# Variants of a minibinder against a Staphylococcus MepB family protein

The target is a MepB family protein from Staphylococcus.

Target sequence: MITINNNSNSLFNKLKETKLAFSFEALNIENWNQAYEAINFMFNHVTFKSRLARKTPKKRGYFVAIWRKNDQGNNVPFNYDEMEDKLVINILDGVKKGQFIFQKEILMRKNILSSEKQKGKMAFRVYPSWEKDLNKTAKLTQKWQLDYFVDLSYDVDEQKLIELYT

Starting binder sequence: SKEEIEEEIEKVEGALFDLIFREDLTAEESQERLNIIKEEFEKLVELLKDDPKYQESLEASEQAFNEFQKELKEIIAEIKKAEEEAKQ

The predicted pose of the binder on its target:
Amino acid sequence: MITINNNSNSLFNKLKETKLAFSFEALNIENWNQAYEAINFMFNHVTFKSRLARKTPKKRGYFVAIWRKNDQGNNVPFNYDEMEDKLVINILDGVKKGQFIFQKEILMRKNILSSEKQKGKMAFRVYPSWEKDLNKTAKLTQKWQLDYFVDLSYDVDEQKLIELYT
Amino acid sequence: SKEEIEEEIEKVEGALFDLIFREDLTAEESQERLNIIKEEFEKLVELLKDDPKYQESLEASEQAFNEFQKELKEIIAEIKKAEEEAKQ
């Protein structure tokens, strides 16, 4: 039985206190992106990839890597077919904490995952609800991302949490 | 060798990632390091450009470099802006 003892675990522990009744199934620590606390797991027959996003100097938002190694050892984006059903991006910034729970379909529509038509991305930024004074491009990004965001700082919108995790 | 090429690509990409998260550099210092990393990347491209065996790897590496360079340029611009404001 594998357990995690990292910063992301504090957020997943908070989920166990909600009506979601969260538990890790088939927990696996990824070989790549370990600086982002990379794990995979299952919950209620849904597959998840998880990352902890990181703050960068002087710039709004949080940066996260989502690459894999190909057969030749290069870092490449994930494609749609190989991606888990959902991607959890954890944010822990002092008292500010939350999760994005993205479906792989939105990641493909936003060109984060590779498809036959287009290469994906190896990293991207996320903008939680508390990020203010964003430039135009970041505001547009935040707007679609917030549909997948749950603030875990204080009171939790448990209905939204359940909808995103299922 | 394939292992040597893989190590050089990882070294360049790792240096870009390390630079993205540095909090202790001026805008000038950040730009200087980016220029050095870019020179190293250009050497790799020149080395491999005519070898059909590595074209897929070069394409992936160029995409990664471009993504991270764009991010770094934006970070450097924000550092530079903060430096100018501090002089006032």

All structures and changes in binding described here are computed, not measured.

## Round 1: E67D

E67D shortens a glutamate in binder helix 3 that lies against target K121 and hydrogen-bonds to the M122 backbone. Predicted binding falls sharply. The variant has no reliable pose; aspartate keeps the charge but probably cannot reach that backbone.

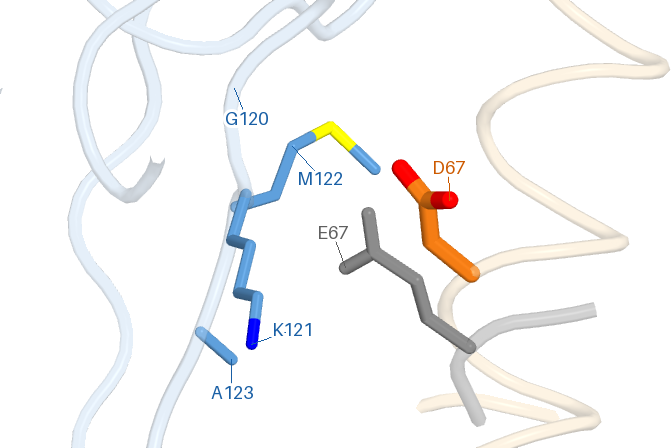
E67D beside target K121 and M122, with the old side chain gray, the new one orange and target residues blue. Dashes in these pictures mark polar contacts in a single prediction; the discussion ignores those that don't recur across predictions.

## Round 2: I9T+E71K

Binder I9 grazes target N74, while binder E71 forms salt bridges with target K59 and R125 and contacts F63. The variant's modelled binding is much weaker than that of the parent sequence. Its placement is uncertain. Repulsion between lysine and the two basic residues is plausible, although either edit could be responsible.

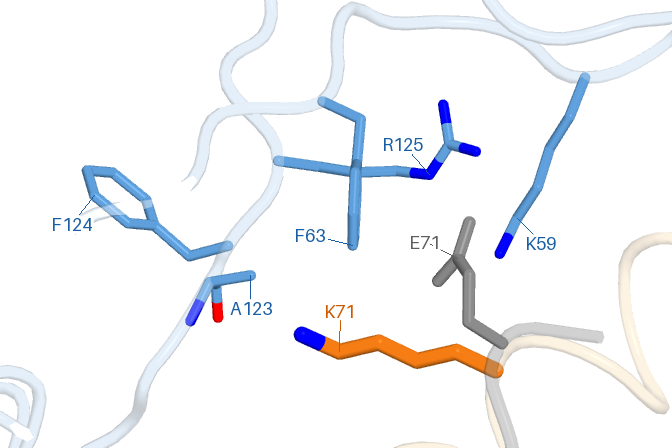
E71K overlaid on the parent pose, near target K59, F63 and R125.

## Round 3: F21V+S57Q

Binder F21 rests against target Y36, R54, K55, T56 and F63, and binder S57 hydrogen-bonds to target N74. With this pair, predicted binding deteriorates greatly. No dependable complex emerges. Valine may underfill the space occupied by the ring, but its effect cannot be separated from that of S57Q.

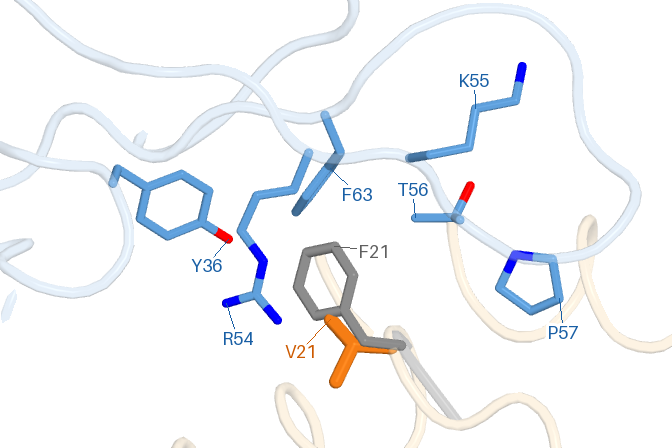
F21V overlaid on the parent pose, near target Y36, R54, T56 and F63.

## Round 4: I9R+I79K

Two binder isoleucines become basic: I9, at the edge of target N74, and I79, against target K58. Association is predicted to be disfavored relative to the parent sequence. The new contacts cannot be assigned, though lost hydrophobic packing or added positive charge beside target K58 could contribute.

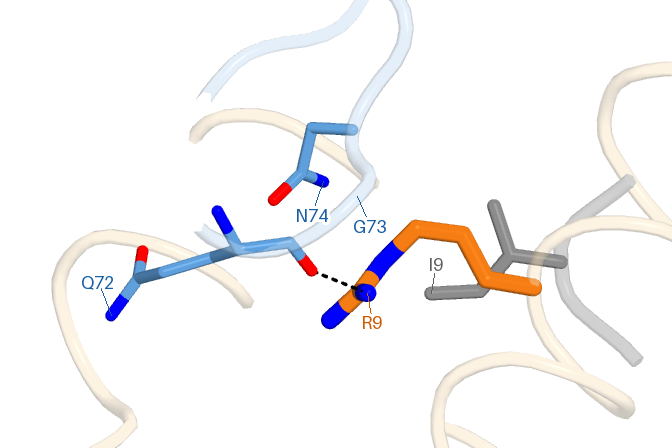
I9R near target Q72, G73 and N74.

## Round 5: I9K

I9K alone replaces the helix 1 residue that brushes target N74. The predicted outcome is a large loss of affinity, with no trustworthy pose. So marginal a contact does not explain the result; isoleucine may instead support the binder's own packing.

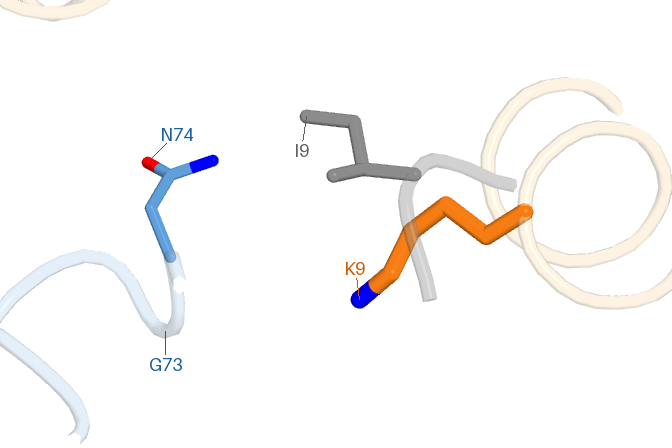
I9K overlaid on the parent pose, near target G73 and N74.

## Round 6: R22Y

R22Y places an aromatic ring in a binder loop, where arginine only skims target P57. The computed verdict is a large loss in binding. The variant cannot be positioned reliably, and the parent's contacts offer no clear cause.

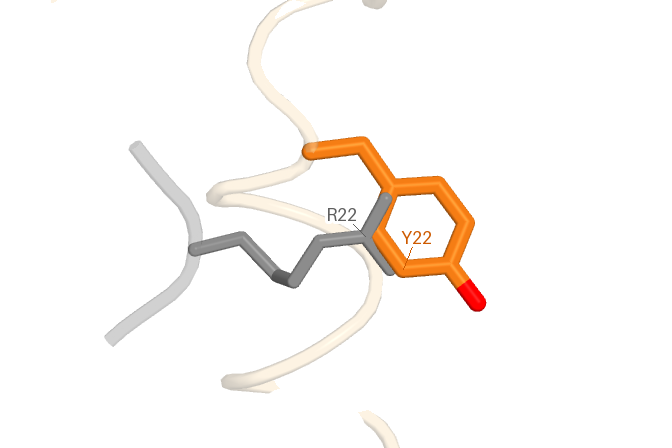
R22Y overlaid on the parent pose, with no target residue close enough to draw.

## Round 7: S57F

S57F replaces the small helix 3 residue that hydrogen-bonds to target N74. Expected binding drops steeply, and the bound arrangement is unresolved. Both phenylalanine and the earlier glutamine are larger than serine, which suggests limited room here.

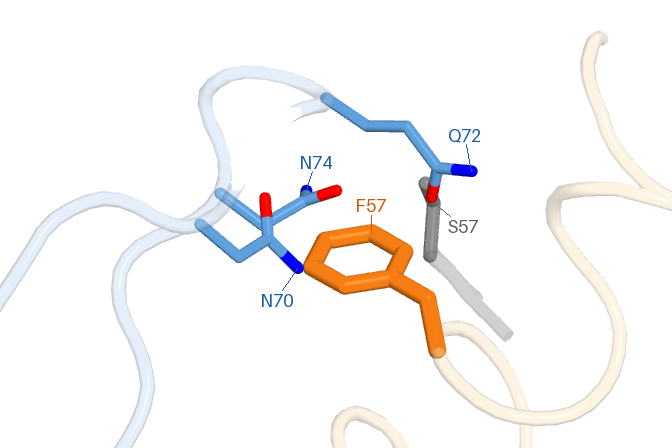
S57F overlaid on the parent pose, near target N70, Q72 and N74.

## Round 8: E6K

E6K reverses the charge of a helix 1 residue in faint contact with target Q72. Modelled binding is much stronger than that of the parent sequence, and the edit is carried forward.

Binder K6 hydrogen-bonds to target N74. Elsewhere, binder Q63 gains packing with target M122, and binder I75 and I79 with target P57. Binder F17, F21 and S57 lose their respective contacts with target W67, Y36 and N74. The long, flexible lysine may help the whole binder settle into a better position.

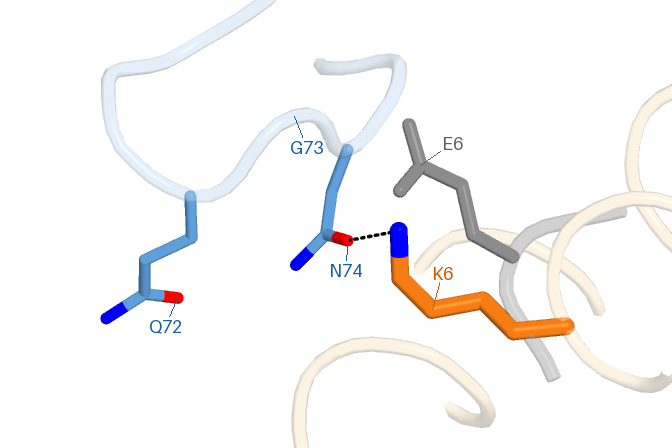
E6K near target Q72, G73 and N74.

## Round 9: F21Y+E74Y

Binder F21 now contacts target R54, T56 and F63, while binder E74 forms a salt bridge with target K59. Predicted binding deteriorates severely, leaving no credible pose. An added hydroxyl may fit poorly at position 21, and tyrosine at 74 cannot keep the charge pair; neither effect is isolated.

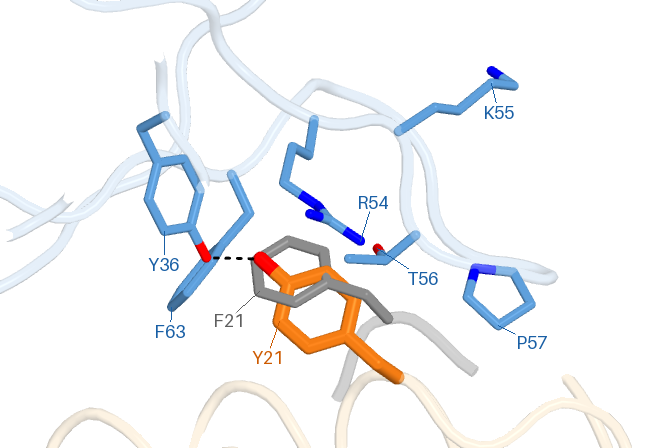
F21Y near target Y36, R54, T56 and F63.

## Round 10: F17W+R22P

Binder F17 sits against target Y36, F63 and A65, and binder R22 lightly contacts target P57. In the prediction, association is strongly disfavored relative to the parent sequence. The geometry is uncertain: tryptophan could crowd the hydrophobic patch, proline could distort the loop, or both.

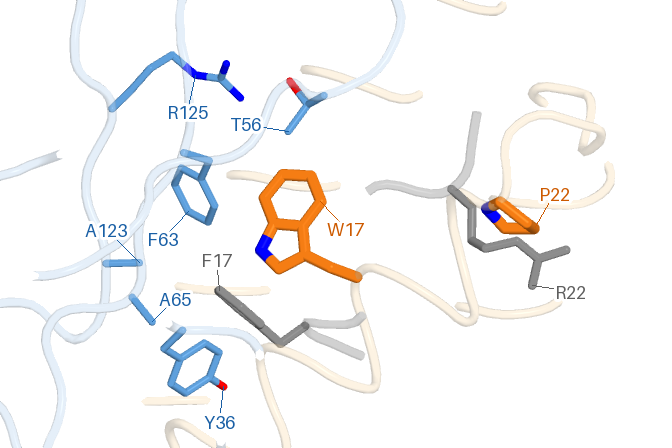
F17W+R22P overlaid on the parent pose, with target Y36, F63 and A65.

## Round 11: E13V+D18E

In helix 1, binder E13 hydrogen-bonds to target N75, whereas binder D18 has no persistent target partner. The predicted outcome is a gain of affinity, and both edits join E6K in the parent sequence.

Binder V13 packs against target W67, and binder E18 forms a salt bridge with target R54. Binder K6, E10 and F68 gain packing with target N74, N75 and A123, respectively, while binder I79 leaves target P57. Valine probably suits the aromatic surface and glutamate likely supplies the reach aspartate lacks, but their separate contributions are unknown.

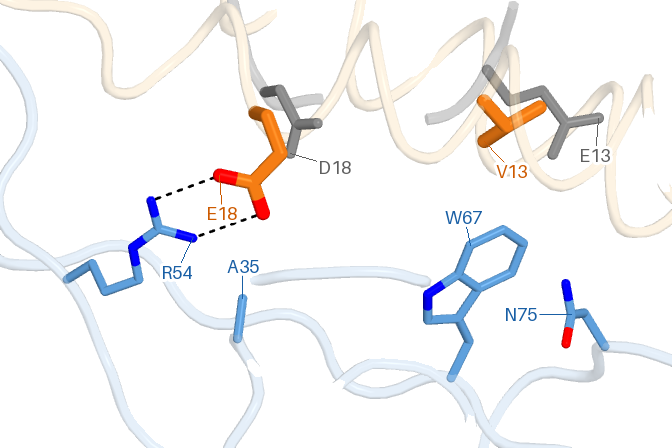
E13V+D18E near target R54, W67 and N75.

## Round 12: E10Q

E10Q neutralizes a helix 1 residue that forms a salt bridge with target K69 and lies against N75. The computed effect on binding is about neutral, so the parent sequence stands. Binder Q10 hydrogen-bonds to target K69 and the G73 backbone, which may offset the lost charge pair. Binder K6 shifts its backbone hydrogen bond from target G73 to Q72 and loses its packing against N74.

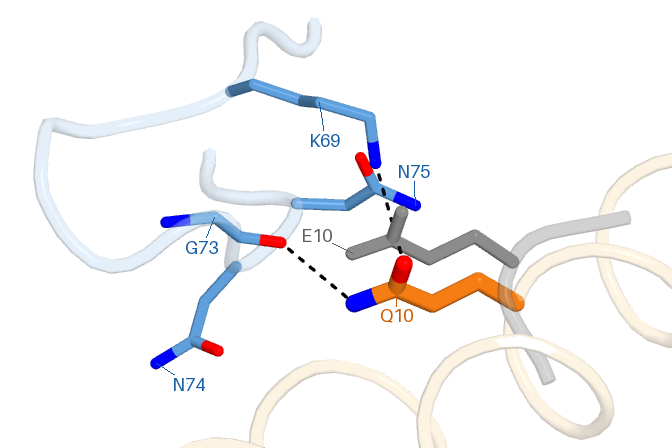
E10Q near target K69, G73, N74 and N75.

## Round 13: R22K+E56I

Binder R22 and E56 make only glancing contact with target P57 and N70, respectively. Predicted binding goes down sharply. No reliable pose results, and these peripheral contacts do not account for the loss.

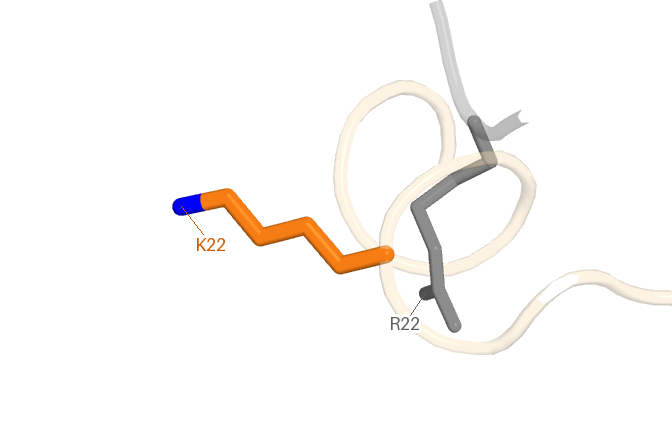
R22K overlaid on the parent pose, with no target residue near enough to show.

## Round 14: K6E+F68L

Binder K6 hydrogen-bonds to target N74 and the G73 backbone, while binder F68 packs against target W67, M122 and A123. This variant's modelled binding is weaker than that of the parent sequence.

Binder E6 retains only the hydrogen bond to target N74, and binder L68 contacts target F63 and W67. Binder E10 and V13 lose their packing with target N75 and W67, respectively. Round 8 suggests that giving up lysine contributes, and the smaller leucine may also cover the hydrophobic surface less well.

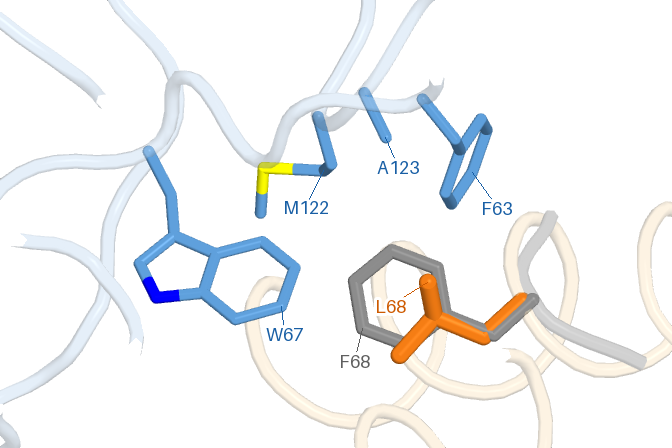
F68L near target F63, W67, M122 and A123.

## Round 15: E56Q+E71W

Binder E56 scarcely reaches target N70, whereas binder E71 bridges target K59 and R125 beside F63. Expected binding deteriorates greatly, with no dependable placement. As in round 2, removing the acid between two basic residues is a likely cause, although a second edit again prevents firm attribution.

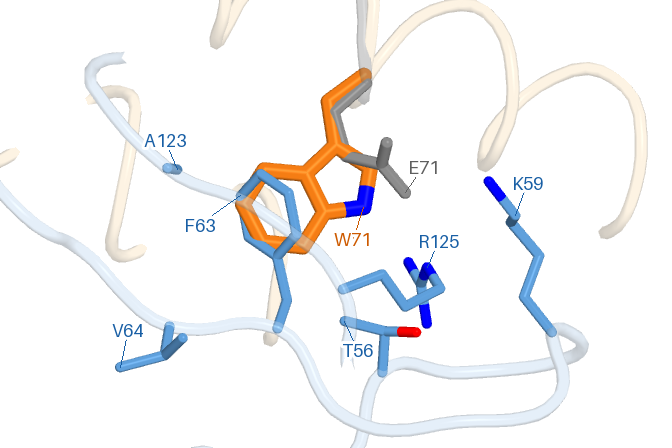
E71W overlaid on the parent pose, near target K59, F63 and R125.

## Round 16: I20L+Q63W

Binder I20 contacts target F63, and binder Q63 rests on target M122 while hydrogen-bonding to the G120 backbone. Predicted association is on par with that of the parent sequence, which is retained.

Both new residues preserve these contacts, and binder W63 adds packing with target K119. Binder E59 forms a salt bridge with that lysine, and binder F17 and I79 regain target W67 and P57, respectively. However, binder K6 loses its contacts with target G73 and N74, possibly cancelling the gains.

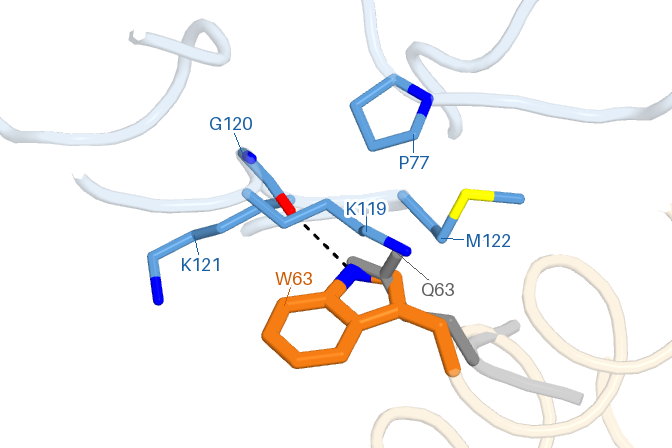
Q63W near target K119, G120 and M122.

## Final design: E6K+E13V+D18E

The best design comes from round 11 and is predicted to bind far better than the start, with a confidently modelled interface.

Final sequence: SKEEIKEEIEKVVGALFELIFREDLTAEESQERLNIIKEEFEKLVELLKDDPKYQESLEASEQAFNEFQKELKEIIAEIKKAEEEAKQ

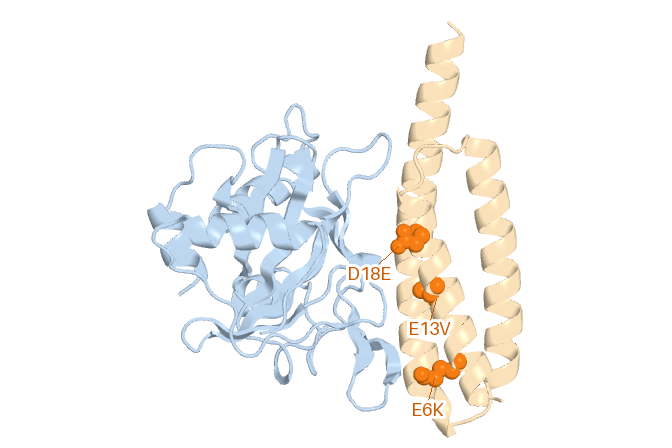
The final complex, with the target pale blue, the binder pale orange and the side chains changed by E6K+E13V+D18E as orange spheres.

The predictions favor a hydrophobic center, with binder V13, F17, I20, F21 and F68 covering the target surface around F63, W67 and M122. Around it, they favor long polar side chains: binder K6 at target G73 and N74, binder E67 at the target M122 backbone, and glutamates at binder positions 18, 71 and 74 facing target R54, R125 and K59. Glutamine is tolerated at binder position 10, as is I20L+Q63W.

The predictions argue against shortening binder E67, enlarging S57, making I9 polar or replacing R22, even though the last two hardly meet the target. Removing the acid at binder position 71 or 74, or changing the phenylalanine at 17, 21 or 68, also appears unfavorable, though that evidence comes only from paired edits.